# Ubiquinol-cytochrome C reductase and an 84-residue minibinder: a walk through the mutations

The target is ubiquinol-cytochrome C reductase from Klebsiella, and the sequence shown may be one domain of it.

Target sequence: MSLYNDLVRCEFGKGATVDELGGIQNRMDGAVSDLLLGISAIGSLMFWATDNDNYTEETAKGDMRKIGAMLGTVGEVVLALNDTAANAGMCRFDCGKGSKMRAGK

Starting binder, our first baseline: SDEDDKKFIKKLREILKEAVKNHEKFVEKHGSEEEKKEFKEIVDEAQEALDKEKDKDKAIKIVLTAIKKILQVILSIVQKILSN

Backbone model:
Amino acid sequence: MSLYNDLVRCEFGKGATVDELGGIQNRMDGAVSDLLLGISAIGSLMFWATDNDNYTEETAKGDMRKIGAMLGTVGEVVLALNDTAANAGMCRFDCGKGSKMRAGK
Amino acid sequence: SDEDDKKFIKKLREILKEAVKNHEKFVEKHGSEEEKKEFKEIVDEAQEALDKEKDKDKAIKIVLTAIKKILQVILSIVQKILSN
């Protein structure tokens, strides 16, 4: 059992409207964007942290290990959010066909 | 929709450009020659792949991978600075 599988949504309720499903897509896309920007910002902050005498080598090593672990977790979250958006989009667009995401055009 | 995907991929390109812009001067100033080369390779490969990518799922993975690798280079440089 993975974090991805616990987070991804494949069902949205019998009464979900086109507008509600579109809202889910937009919020998931926004969350992906926010997480990618946040990861990028951590690097910028680490640069400035090196000027602080209280940010010791020992603390930095611990933070780097924790950030590395977070990158793995956020990767699973991003994938689940994106697949949830795709599933909501498929439900909105192709609910009559009864199929999941298809290869192709 | 295809238009929504194209719009999001354009946003991903801007996210990657911003990540590069925010870190390139730091790497140039503080990185070893090997770290500078690694940073340039990460950026060039990711931007080239993302510019021609039309699949949202793949584009997200390209950007996520690139930003992770950039951060790892930055943290390696930071660790060296703090050790000296």

Every structure here is predicted, and the binding outcomes are inferred from how good those predicted interfaces look, so nothing has been measured.

## K56R and V78L

We begin on the binder's helix 3, with two mutations made together. In the baseline, K56 forms a salt bridge with the target's D29. Further along the helix, V78 sits against the target's M46, T50 and M64, a mostly greasy patch.

The modelled interface deteriorates, so the baseline stays. The model no longer settles on a binding arrangement, which leaves no new contacts to read. Arginine keeps the positive charge and leucine keeps the greasy character, so lost chemistry is not an obvious cause. The extra bulk of leucine may be hard to fit, but the pair can't be separated.

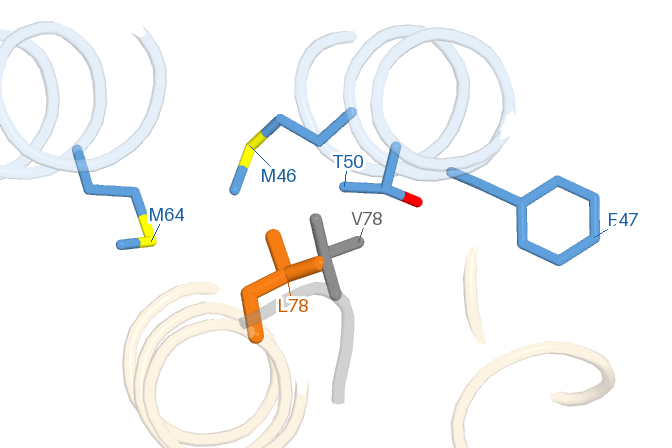
Binder mutation V78L, with the old side chain in gray, the new one in orange, and target residues M46, F47, T50 and M64 in blue. Here and below, any dashes link polar atoms that lie close in one sampled model; a bond that most other predictions lack is treated as absent in the text.

## D57Y, K61V and L64Y

Still on helix 3, this variant changes three residues. D57 hydrogen-bonds to the target's N82 but lies near D83, which is also negative. K61 rests against the target's L79, and L64 against its L36.

This variant is expected to reduce affinity, and the baseline is kept. Again there is no reliable placement of the binder to inspect. Two of the mutations bring in large tyrosines, and that added size may be difficult to accommodate. Which of the three does the harm remains open.

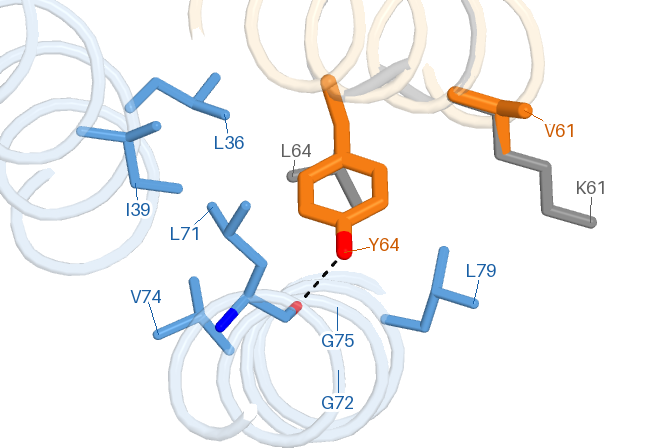
Binder mutations L64Y and K61V, with target residues L36, I39, L71, G72, V74, G75 and L79.

## F8L and K11R

Now to helix 1. F8 covers the target's D29 and V32. One turn on, K11 hydrogen-bonds to the target's S33 and lies against it.

The modelled interaction gets much weaker, and the baseline does not move. The predicted binding arrangement is lost altogether. K11R preserves charge and F8L preserves greasiness, though leucine gives up the aromatic ring. That missing ring may matter, but two mutations made at once cannot prove it.

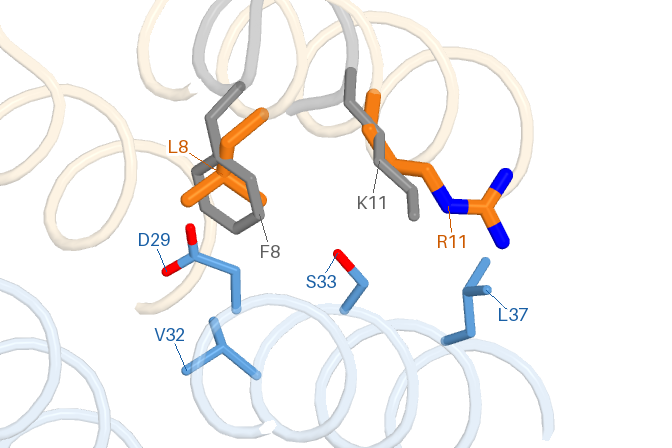
Binder mutations F8L and K11R, with target residues D29, V32, S33 and L37.

## K11Q and L71M

K11 is mutated again, this time to glutamine, alongside a change on helix 3. K11 has its S33 contact, as before. The binder's L71 packs against I42 and L71 of the target, two residues that happen to include one with the same number.

The modelled interface is essentially unchanged, so the baseline stays. Q11 keeps the hydrogen bond to S33. M71 still covers the target's I42 and L71 and also reaches I39 and G43. Elsewhere, the binder's N22 gains a hydrogen bond to S40, and its L82 now touches A60. Both new side chains preserve the main character of the old ones, which may be why little changes, even with the added contacts.

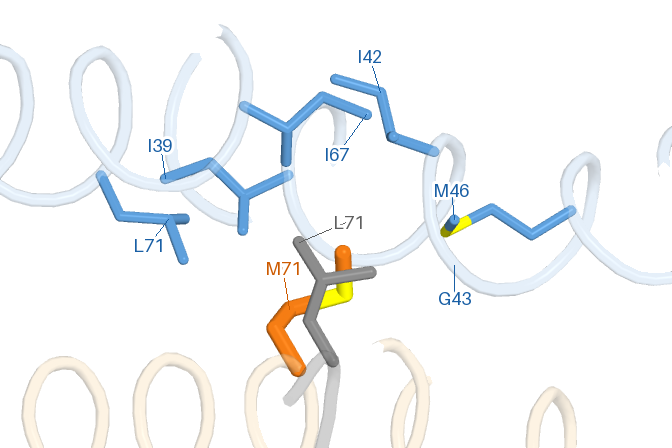
Binder mutation L71M, with target residues I39, I42, G43, M46, I67 and L71.

## F8Y

Here is F8 on its own, changed to tyrosine. The phenylalanine sits on the target's D29 and V32.

Predicted affinity comes out about level, and the baseline is retained. Y8 stays against D29, and its side chain hydrogen-bonds to the backbone of D29 and S33, while the contact with V32 drops away. One plausible reading is that the new polar contacts offset the lost greasy one, with the aromatic ring kept throughout.

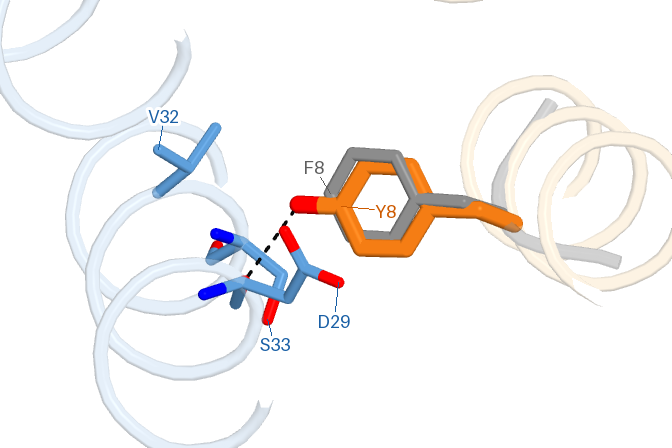
Binder mutation F8Y, with target residues D29, V32 and S33.

## K11T, E18T and I60Y

Three mutations arrive together. On helix 1, K11 bonds to the target's S33, and E18 only grazes L37. On helix 3, I60 rests on the target's N82.

The modelled interface deteriorates badly, and the baseline holds. No dependable pose survives. Threonine is much shorter than lysine, and tyrosine is much larger than isoleucine, so lost reach or a clash could each contribute. The variant cannot tell us which.

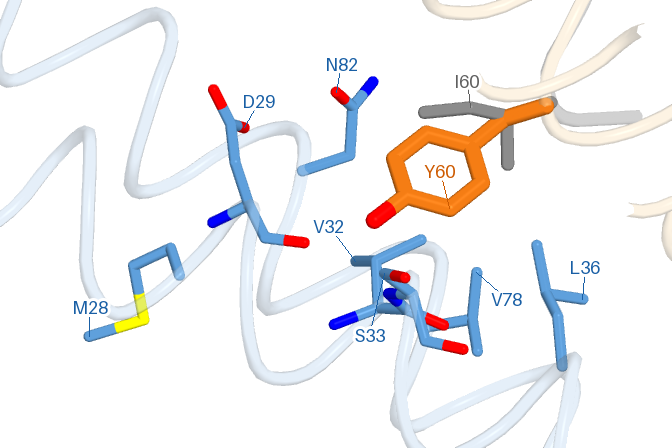
Binder mutation I60Y, with the variant laid onto the earlier design's pose and target residues M28, D29, V32, S33, L36, V78 and N82.

## F26L

This is a single mutation toward the far end of helix 1. F26 lies against the target's F47, ring beside ring.

The mutation is expected to enhance affinity, and F26L is carried forward into a new baseline. L26 still touches F47 and now also meets S44 and W48. Nearby, the binder's H23 picks up S44, while V78 and I81 both reach F47. The smaller, non-aromatic side chain may let the two surfaces settle closer together here.

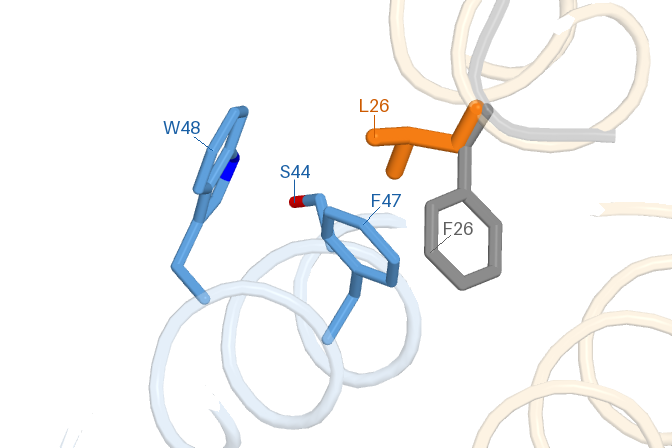
Binder mutation F26L, with target residues S44, F47 and W48.

## K68L

Back on helix 3, K68 lies along the target's L71. In the current baseline, this is its only contact with the target.

The modelled interaction weakens sharply, so the baseline with L26 stays. Oddly, L68 still touches the target's L71. The losses are elsewhere: the binder's L26 leaves S44, its L71 leaves I42, and its L82 trades E57 for A60. These shifts accompany the drop, but the contacts don't explain why this mutation would cause them.

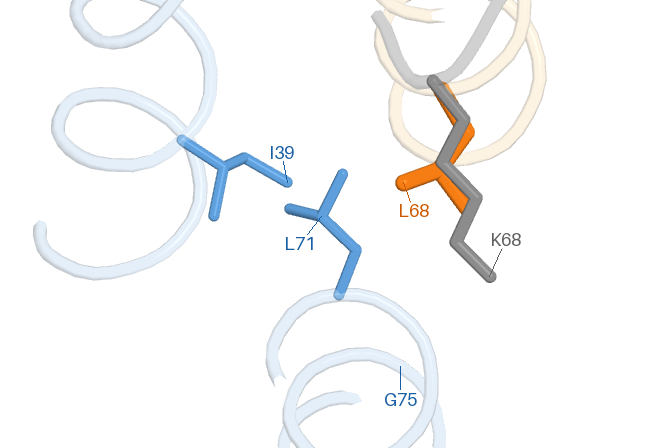
Binder mutation K68L, with target residues I39, L71 and G75.

## D57S

D57 returns, now alone. In this baseline it hydrogen-bonds to the target's N82 and forms a salt bridge with R102, yet it still sits near the negative D83.

The modelled interface improves, and D57S joins F26L in the baseline. S57 keeps the hydrogen bond to N82 and gives up the salt bridge, while the binder's L64 gains a contact with G75. Relief from the repulsion with D83 probably outweighs the lost pairing. The earlier D57Y also removed that charge, but it was far bulkier and came with two other mutations.

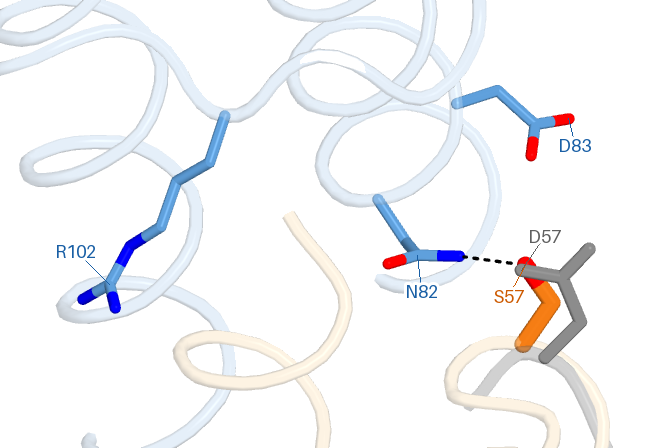
Binder mutation D57S, with target residues N82, D83 and R102.

## D4E, F8K and L71A

Two of these mutations are on helix 1 and one is on helix 3. D4 has no lasting contact with the target. F8 covers D29 and V32, and the binder's L71 meets the target's L71.

The predicted loss of affinity is large, and the baseline is unchanged. The binding arrangement can't be modelled with confidence. F8K and L71A both strip away greasy surface, a likely source of trouble, though their shares can't be divided.

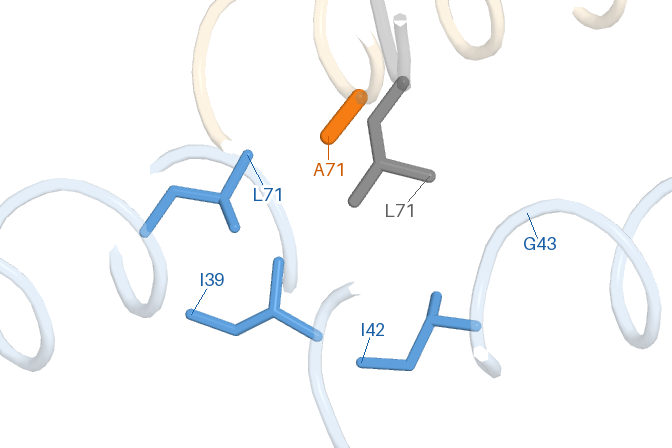
Binder mutation L71A, with target residues I39, I42, G43 and L71.

## E18Q and I74M

E18, on helix 1, just skims the target's L37. I74, on helix 3, sits over the target's G43.

The modelled interaction gets much stronger, and both mutations enter the baseline. Q18 touches L37 as lightly as E18 did. M74 keeps G43 and adds F47, while the binder's L26 meets W48 and its I77 meets F47. Some contacts go: K11 lets go of S33, and L64 of G75. Methionine's longer, flexible side chain plausibly helps it reach F47, but E18Q is not ruled out as a contributor.

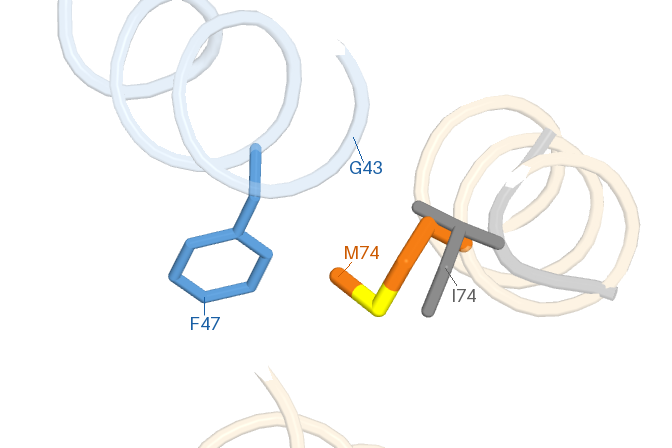
Binder mutation I74M, with target residues G43 and F47.

## I81F

Near the end of helix 3, I81 nestles against the target's F47 and T50.

The modelled interface deteriorates severely, and the baseline stands. F81 holds on to T50 but loses F47. Other binder residues shift too: L26 loses W48, L64 regains G75, and H23 swaps its hydrogen bond to the backbone of S44 for one to the backbone of G43. The bulkier ring probably fits poorly in this spot.

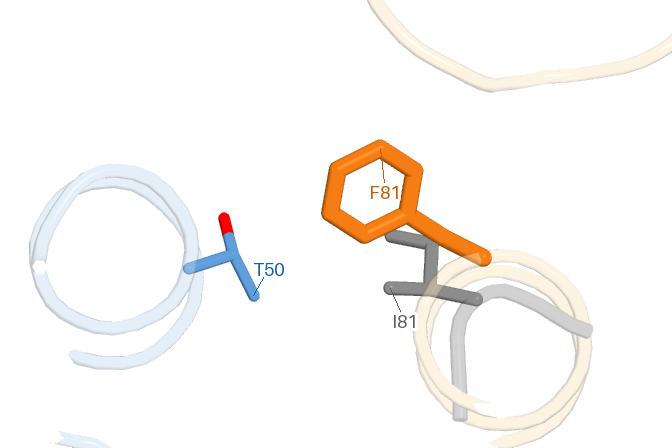
Binder mutation I81F, with the old binder laid onto the new pose and target residue T50.

## L64A

L64, in the middle of helix 3, packs against the target's L36. This variant trims it to alanine.

Predicted affinity falls by a wide margin, so the baseline keeps its leucine. A64 hardly reaches L36, and the binder's K68 loses its packing on the target's L71. K11 does regain contact with S33, but without any visible rescue. The simplest inference is that alanine is too small to fill the space.

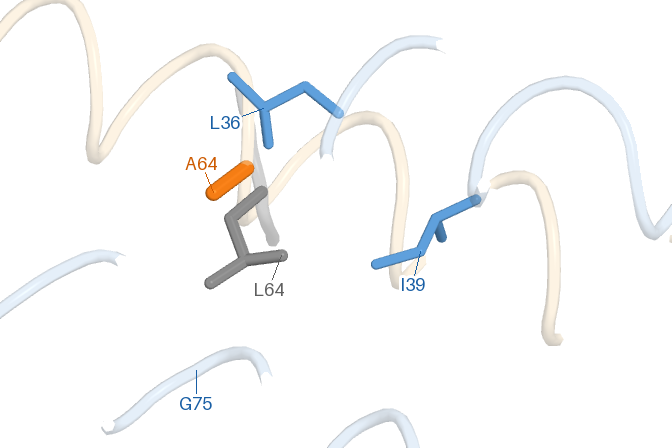
Binder mutation L64A, with target residues L36, I39 and G75.

## L12I

On helix 1, L12 makes only a glancing contact with the target's L36.

The modelled interaction holds steady, and the baseline goes on unaltered. I12 now packs properly against L36, K11 returns to S33, and the binder's L64 reaches V78 of the target. Leucine and isoleucine are alike in size and greasiness, which fits the flat result, although the added contacts might have suggested more.

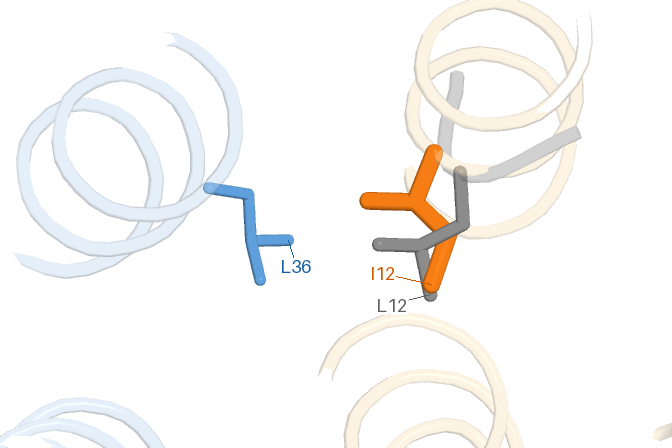
Binder mutation L12I, with target residue L36.

## A19D, N22L and L75M

Two mutations fall on helix 1 and one on helix 3. A19 lightly touches the target's S40, N22 does the same with S44, and L75 packs against M46 and M64.

The modelled interface improves, and all three mutations are carried forward. D19 now hydrogen-bonds to S40, L22 packs against S44, and M75 keeps both of its methionine neighbors. The binder's I77 loses F47. A polar partner for S40 and more greasy cover beside S44 may both help, but the gain belongs to the set.

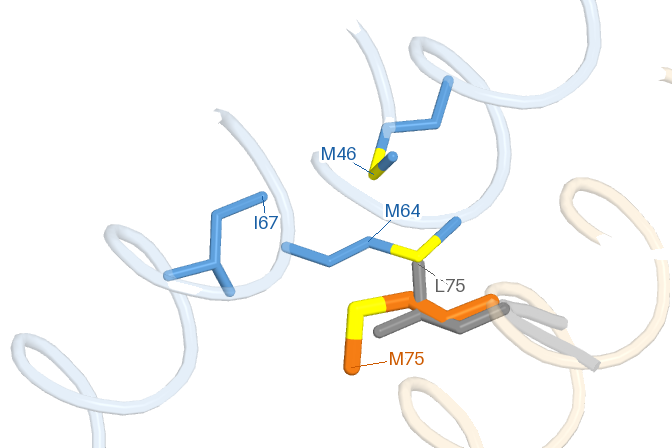
Binder mutation L75M, with target residues M46, M64 and I67.

## K68V

K68 comes back, this time as valine. In the current baseline, the lysine hydrogen-bonds to the backbone of the target's L71 and also packs against that residue.

Predicted affinity barely shifts, and K68 stays in the baseline. V68 gives up the hydrogen bond but keeps the packing. That bond therefore seems dispensable in the model, and losing the lysine's charge alone can't account for the sharp drop seen with K68L.

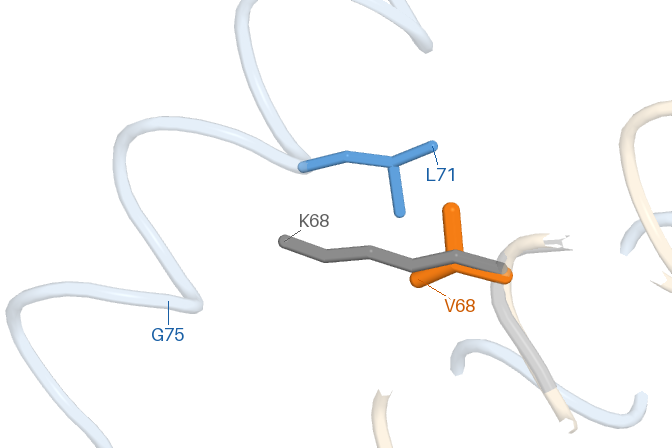
Binder mutation K68V, with target residues L71 and G75.

## The overall best design

The best design is the baseline that gained A19D, N22L and L75M, on top of F26L, D57S, E18Q and I74M. Its modelled interaction is far stronger than that of the starting binder.

Final binder: SDEDDKKFIKKLREILKQDVKLHEKLVEKHGSEEEKKEFKEIVDEAQEALDKEKDKSKAIKIVLTAIKKILQVMMSIVQKILSN

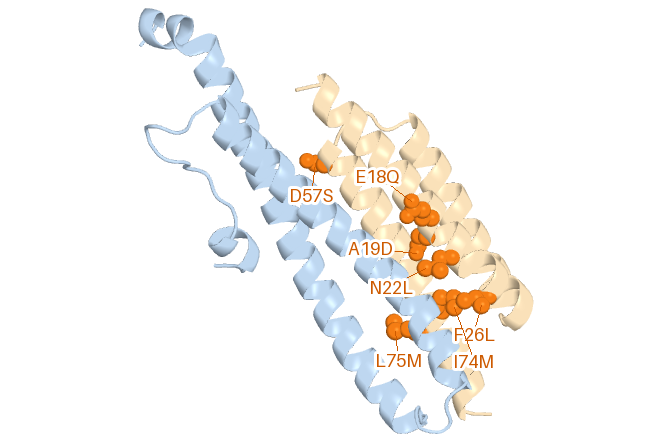
The whole final complex, with the target in pale blue, the binder in pale orange, and the side chains that differ from the start as orange spheres.

## What this target wants from a binder

The predictions favor two helices that lay a greasy surface across the target, with polar contacts toward the edges. At binder position 8, keep an aromatic ring: phenylalanine and tyrosine do equally well, while the leucine and lysine versions fail in company with other mutations. At position 64, keep leucine, since alanine alone is costly.

Around the target's F47, shape matters as much as greasiness. Leucine at 26 is favored over phenylalanine, and isoleucine at 81 over phenylalanine. Methionine at 74 looks promising, though it was tested only with E18Q. At position 71, leucine and methionine both seem acceptable, and shrinking to alanine looks risky.

Near the target's D83, avoid a negative charge: a small, polar serine at 57 keeps N82 satisfied. By the target's S40 and S44, aspartate at 19 and leucine at 22 are reasonable choices, supported only as part of a set. K56 pairs sensibly with the target's D29, but no variant tests it alone.

Position 68 calls for caution, because it tolerates valine but not leucine, in slightly different baselines. The contact between K11 and the target's S33 comes and goes without tracking the outcome, so it is a weak guide. More broadly, added contacts don't guarantee a better prediction; fit and charge deserve equal attention.